Engineer: What is the target?

Analyst: A CBS domain-containing protein from a Poribacteria bacterium, possibly just one domain of it. The binder is a nanobody. All the structures and binding changes here are computed predictions, not observations.

Engineer: Here are the sequences, each numbered sequentially, without an antibody numbering scheme.

Target: MDARAMYSPISSLSFHKPITVETGASVPDVILCMQEGDPNHERGTGCILVVKEKQLIGIVTERDLMQKVIGKNLDANDVIVNTIMTESPDSLMIDDPIAFALNIMHFDRCRHVPLVDENQVPVGIVSSRDIVAYSAEFLKMDNNQIDGER

Starting nanobody: QVQLVESGGGVVQTGDSLMLSCTVSGHIFNYNAIGWFRQTPRKQREFVAAILVIGDFTIYGNSVKGRFTVSRDNAKNMVYLRMNSLKPEDTAVYFCAVGRPPALRRGNVDGIDYWGQGTQVTVSS

In silico complex, binder last:
């Protein structure tokens, strides 16, 4: 990874709008949100932020559903998101360096990091795919002799 | 068992330089962000500087930016804080800390995973 990319703010990335549910949402509501909340299915819709009074309180993934609902043979209709979500996930602001996102993804073995404002209100999601796409622009600039100017 | 051991504190004069060291238990040295906080009596601990594992990326508090430098020695499992152009306002107990990058940058003391015992730095006029 180019060192200049590491120091760039997260606002330099094409991060995405957050997909959220309210505290106490049922697992079926979460599933519906995952199915409907991504107009571009190529990005993966398996990451939903949980909010209470507009503030980020948790994150839930398809893996959480698989492991904590399906894997436990629970009736999804009887499960609320709060019991399966990751509480108080690490979050960043858009002016934080990309290096922070990489370090969080590394430590937590996750591919998504929530973005919040000063009041803990979700403003976006950054993914490892977003960082890879951004870093690829530096590779094109550094290796222009291979392909020339396209 | 996690240990953070600070050293290098002491009494210096305004304008002097001083280097603090923190020895970090090996198993957490390469998996966490490591930094420095400082505290004066009756005040909350203030973020000073940190260095991240991925990319050796460094962060500084506004009051020390340009004067202090944080670095790491992976062979010795040590993190250093070089303090230049010291002022009486830099007088404090300095703590080595291990935590997540947002907690370090925002000075969120409650979000810090491990603390050292602290070392006193006193800057006289």

Where is the site?

Analyst: It spans the target's helical residues M6, Y7 and much of A99 to D108, including aromatic F100 and F107, plus a loop bearing acidic D90, D95 and D96.

Engineer: Characterise the effect of I28→T + Y31→I on binding.

Analyst: Predicted binding improves, making this the working design. In the binder's CDR1, position 28 has no stable contact either way, while 31 goes from grazing target H106 and F107 to grazing only F107. Binder I54 trades its backbone hydrogen bond to target N103 for contact with F107. These shifts don't clearly explain the gain.

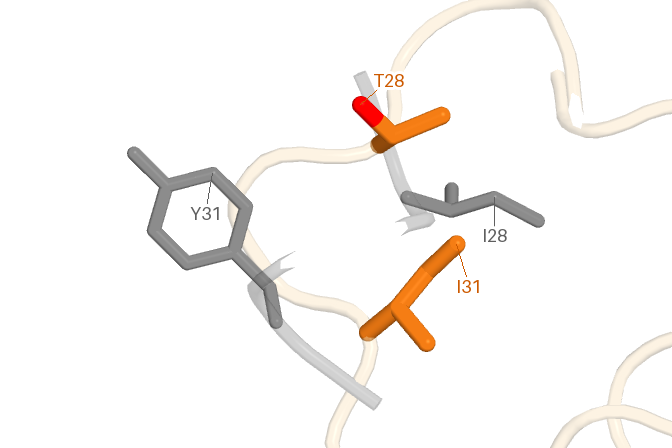
Y31→I + I28→T, with old side chains in gray and new in orange; target residues, blue in close-ups, are too distant to draw here. Each close-up shows one of several predicted models, with close polar atoms joined by dashes; some don't hold up in repeat predictions, and the text doesn't count them.

Engineer: Tighter or looser after F57→S + P101→S?

Analyst: Much looser, by prediction, so neither is kept. F57 in CDR2 lay against target M6, Y7, P97, A99 and F100, and P101 in CDR3 against F100 and N103. The candidate cannot be placed reliably. Small, polar serines plausibly cover this largely hydrophobic surface poorly.

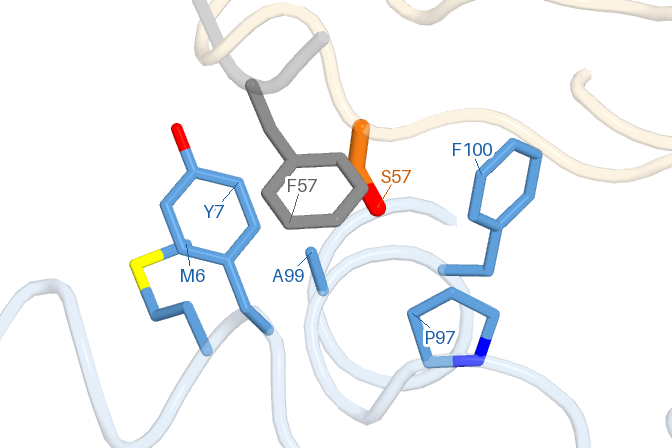
F57→S with target M6, Y7, P97, A99 and F100.

Engineer: How does N32→R affect the thermodynamic favourability of binding?

Analyst: The computed favourability rises sharply, and this becomes the working design. The CDR1 asparagine simply rested against target F107. Arginine keeps that contact, adding salt bridges to D90 and D108 and a backbone hydrogen bond to N103. Its length and positive charge appear well suited to reaching acids beside an aromatic ring.

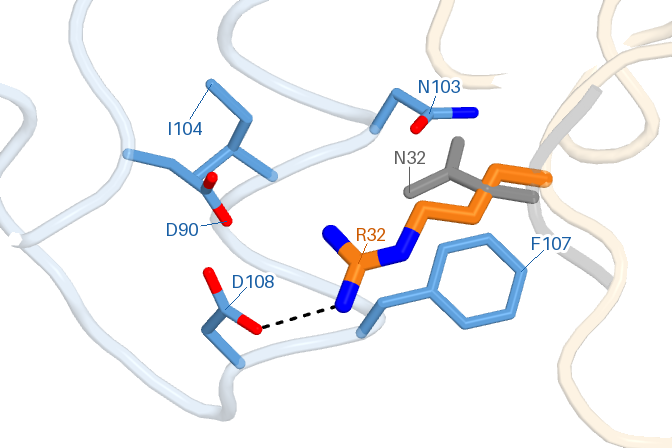
N32→R with target D90, N103, F107 and D108.

Engineer: If you tried P102→Y + R106→M, what would you anticipate?

Analyst: A large predicted decline, so both are dropped. In CDR3, tyrosine keeps proline's contacts with target L92 and F100, reaches I104 and hydrogen-bonds to D90. Methionine, however, loses arginine's contact with M93 and its salt bridges to D95 and D96. The missing charge may outweigh the added contacts, though tyrosine could also contribute.

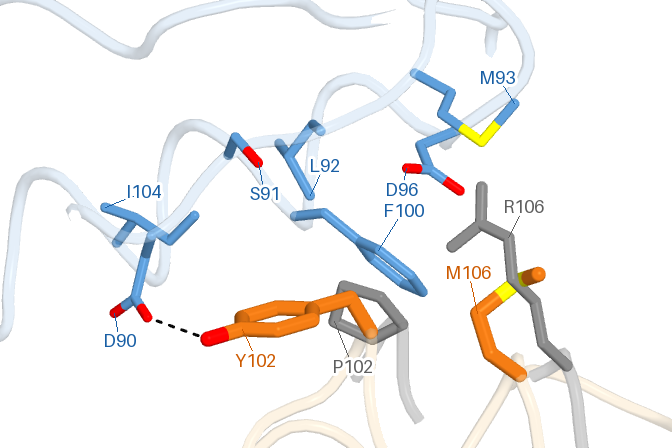
P102→Y + R106→M with target D90, L92, M93, D96 and F100.

Engineer: Say whether I31→F + I54→H hurts or helps.

Analyst: It hurts predicted binding, and the working design stands. Position 31 still only brushes target F107. Histidine at 54, in CDR2, keeps isoleucine's contacts with H106 and F107 and hydrogen-bonds to H106, but binder R32 loses its backbone bond to N103. An added hydrogen bond need not improve the whole interface.

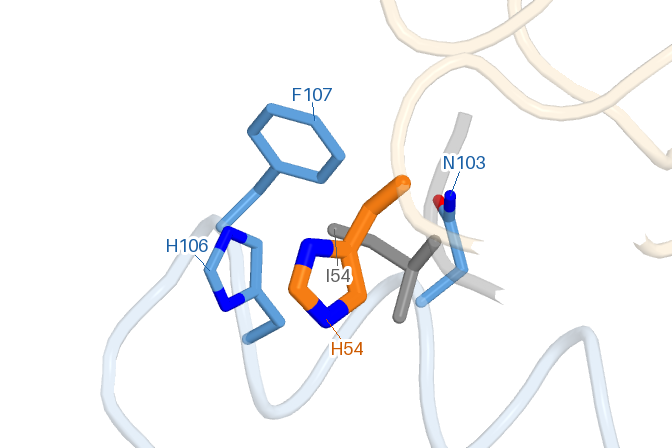
I54→H with target N103, H106 and F107.

Engineer: What is the effect of L52→Y + T58→S?

Analyst: Predicted binding suffers badly, and both are discarded. In CDR2, L52 sat against target A99, F100 and N103, while T58 made a backbone hydrogen bond to Y7. No trustworthy arrangement emerges for the candidate. Tyrosine may be too bulky there, but its effect cannot be separated from serine's.

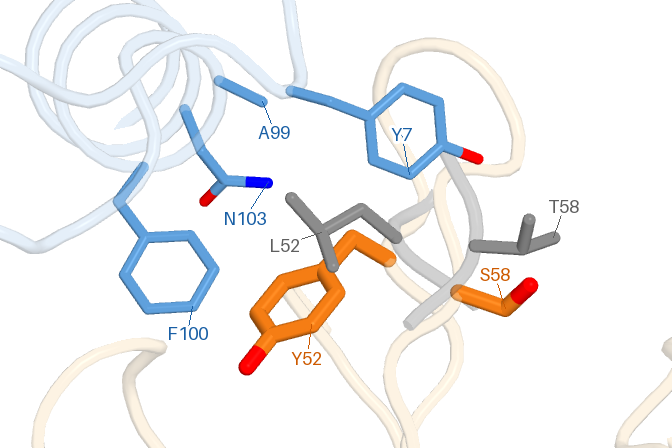
L52→Y + T58→S with target Y7, A99, F100 and N103.

Engineer: Tighter or looser with R106→A?

Analyst: Far looser in the prediction, so arginine stays. Alanine loses the hold on target M93, D95 and D96, and neighbouring binder R105 loses its hydrogen bond to the D95 backbone. This lone substitution shows that R106 matters, probably by anchoring CDR3 to the acidic loop.

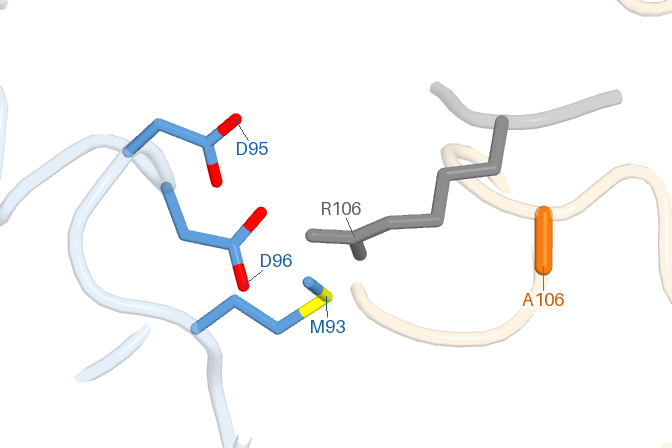
R106→A with target M93, D95 and D96.

Engineer: What happens to favourability with I54→V?

Analyst: It is essentially unaffected in the calculation, and isoleucine is retained. Valine keeps the contacts with target H106 and F107 and also meets N103. A slightly smaller branched hydrophobe seems to do the same job.

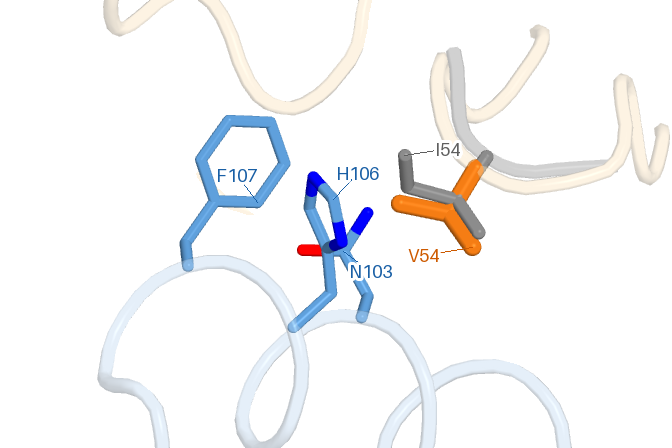
I54→V with target N103, H106 and F107.

Engineer: What would you anticipate from I59→L?

Analyst: Essentially no predicted change, so it isn't adopted. Either side chain at this CDR2 position leans on target F100, which apparently tolerates the different branching.

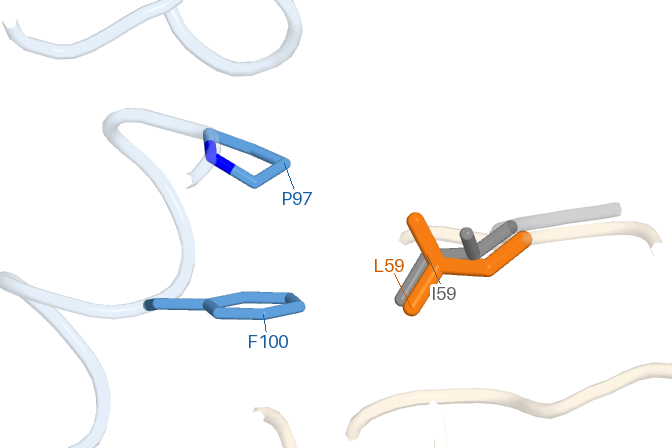
I59→L with target P97 and F100.

Engineer: Does R32→V + R106→M hurt or help?

Analyst: It is predicted to hurt greatly, and both arginines stay. Valine touches target N103 and F107 but cannot form salt bridges with D90 and D108, while methionine lets go of M93, D95 and D96. Binder R100 picks up D108, apparently too little compensation for the lost charge pairing.

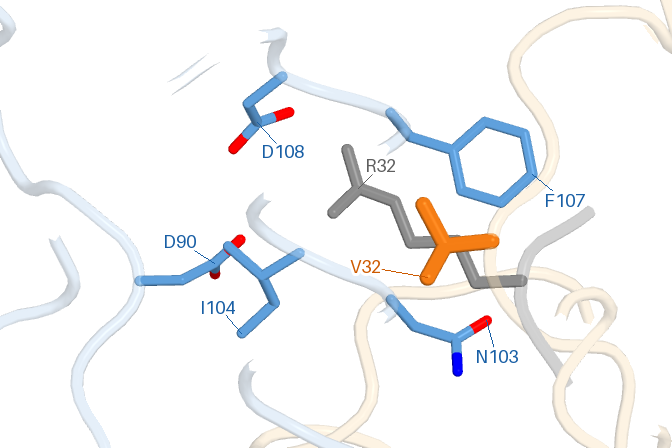
R32→V with target D90, N103, F107 and D108.

Engineer: Characterise the effect of R32→Y + F57→V.

Analyst: Modelled binding suffers heavily, leaving the working design unchanged. Tyrosine retains target F107 but loses the bonds to D90, D108 and N103. Valine at 57 still meets M6, Y7 and A99, though no longer A3. Losing arginine's charge is a likely cause, but the smaller side chain at 57 may share responsibility.

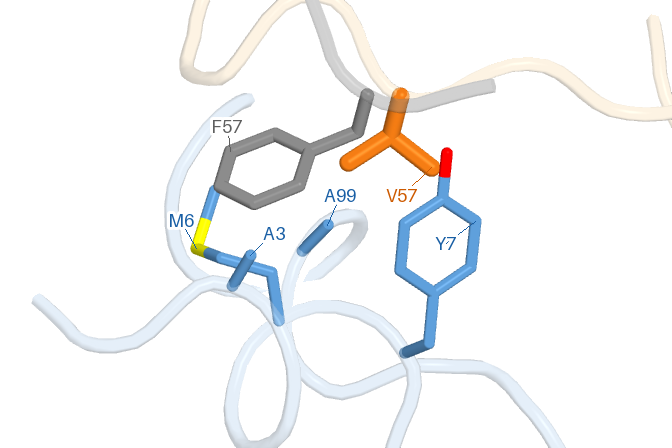
F57→V with target A3, M6, Y7 and A99.

Engineer: Tighter or looser after G55→D + I59→Y?

Analyst: Tighter, as computed, and both enter the working design. In CDR2, glycine had no lasting contact, whereas aspartate touches target M6. Tyrosine sits against F100 as isoleucine did, perhaps offering a broader face to that ring. Binder T58's backbone bond to Y7 disappears, so it seems dispensable. Neither substitution can be credited alone.

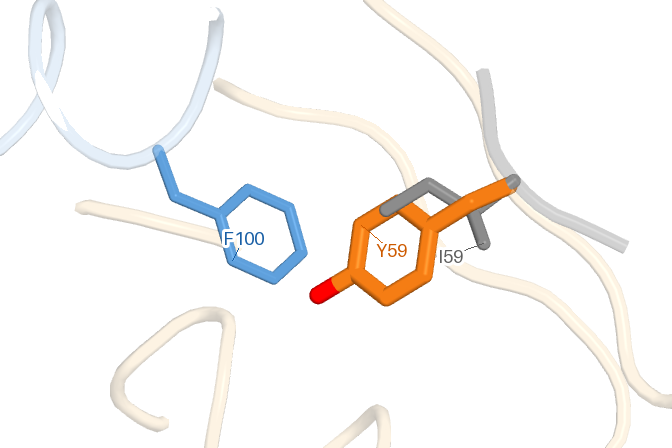
I59→Y with target F100.

Engineer: How does favourability respond to R32→S + P101→T?

Analyst: The predicted value falls steeply, and neither is kept. Serine preserves the target F107 contact and the backbone bond to N103, but not the salt bridges to D90 and D108. Threonine stays on F100 and hydrogen-bonds to N103, while binder R105 loses its grip on D95. Neutral hydrogen bonds seem a poor replacement for charge pairing here.

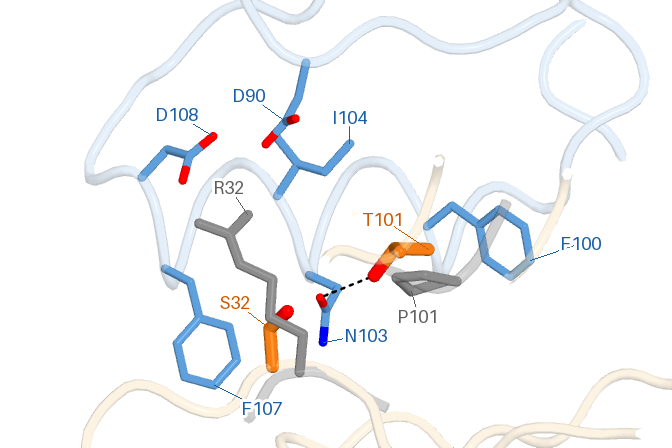
R32→S + P101→T with target D90, F100, N103, F107 and D108.

Engineer: What would you expect from P101→L + P102→W?

Analyst: A large decline in predicted binding, so the prolines remain. Leucine extends from target F100 to N103 and I104, but tryptophan gives up L92 and F100 and merely skims S91. The prolines may hold CDR3 in a shape that fits, and tryptophan may be too large for the space.

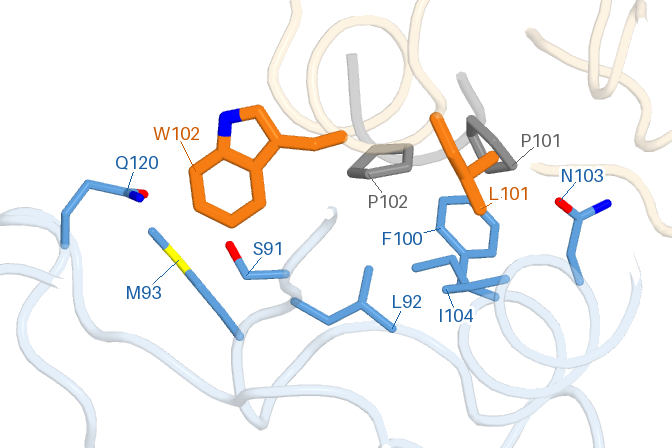
P101→L + P102→W with target S91, L92, F100, N103 and I104.

Engineer: Say whether L52→V + Y59→W hurts or helps.

Analyst: It hurts, the prediction says, so the working design holds. Valine loses leucine's contacts with target A99 and F100 and only grazes N103, suggesting it is too short. Tryptophan remains against F100. Elsewhere, binder R32 loses its backbone bond to N103, and R106 its salt bridge to D95.

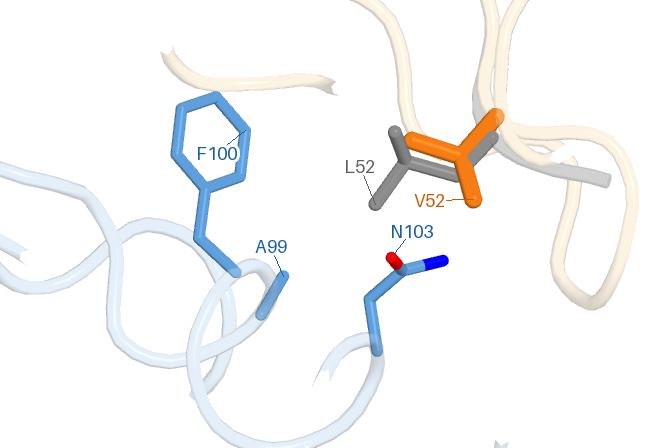
L52→V with target A99, F100 and N103.

Engineer: What is the effect of I31→F + Y59→R?

Analyst: Predicted binding suffers severely, and both are set aside. I31 only brushed target F107, while Y59 rested on F100. The candidate's placement is too uncertain to read new contacts. A charge may suit F100 poorly, but F31 also appeared in an earlier weakened candidate, so the cause is unresolved.

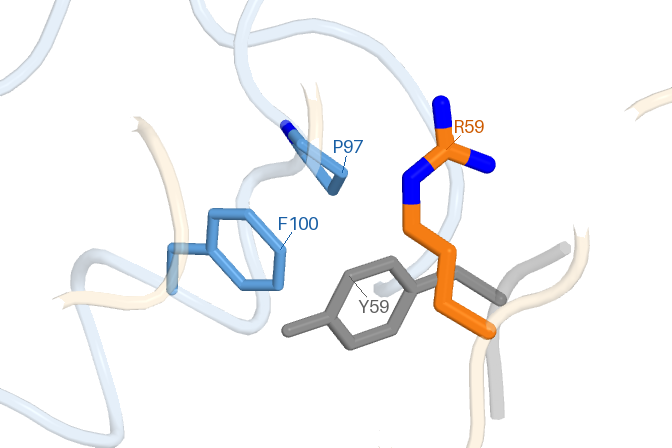
Y59→R with target P97 and F100.

Engineer: Which design comes out best overall?

Analyst: The one carrying I28→T + Y31→I + N32→R + G55→D + I59→Y. It is predicted to bind far better than the start, with a confidently modelled interface.

Final nanobody: QVQLVESGGGVVQTGDSLMLSCTVSGHTFNIRAIGWFRQTPRKQREFVAAILVIDDFTYYGNSVKGRFTVSRDNAKNMVYLRMNSLKPEDTAVYFCAVGRPPALRRGNVDGIDYWGQGTQVTVSS

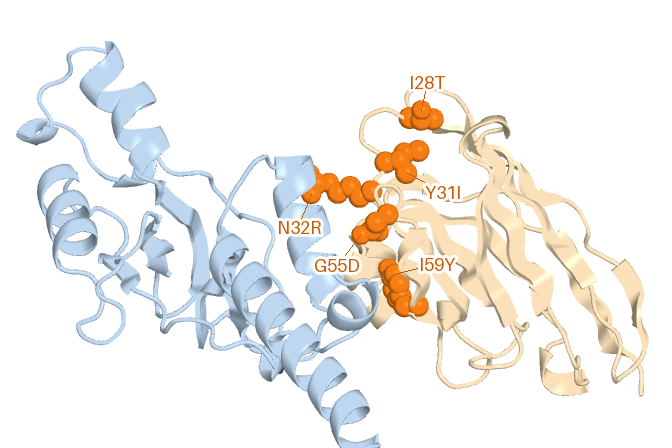
The final complex, with the target pale blue, the binder pale orange and side chains that differ from the start as orange spheres.

Engineer: So what does this target want from a binder?

Analyst: The predictions favour positive charge against its acids and well-fitted hydrophobic side chains between them. The clearest evidence is for arginine at binder 32, reaching target D90 and D108, and at 106, reaching D95 and D96. Binder R100 and R105 also pair with acids, though neither is varied.

Around target F100, the predictions favour leucine at binder 52, prolines at 101 and 102, and tyrosine at 59, which arrives together with D55. Binder F57 covers target M6, Y7, P97 and A99, and isoleucine or valine at 54 suits H106 and F107.

They argue against removing the charge at 32 or 106 and, less firmly because those substitutions come in pairs, against shrinking F57, resizing L52 or replacing the prolines. Extra contacts or hydrogen bonds are not favoured when they come at the cost of those salt bridges.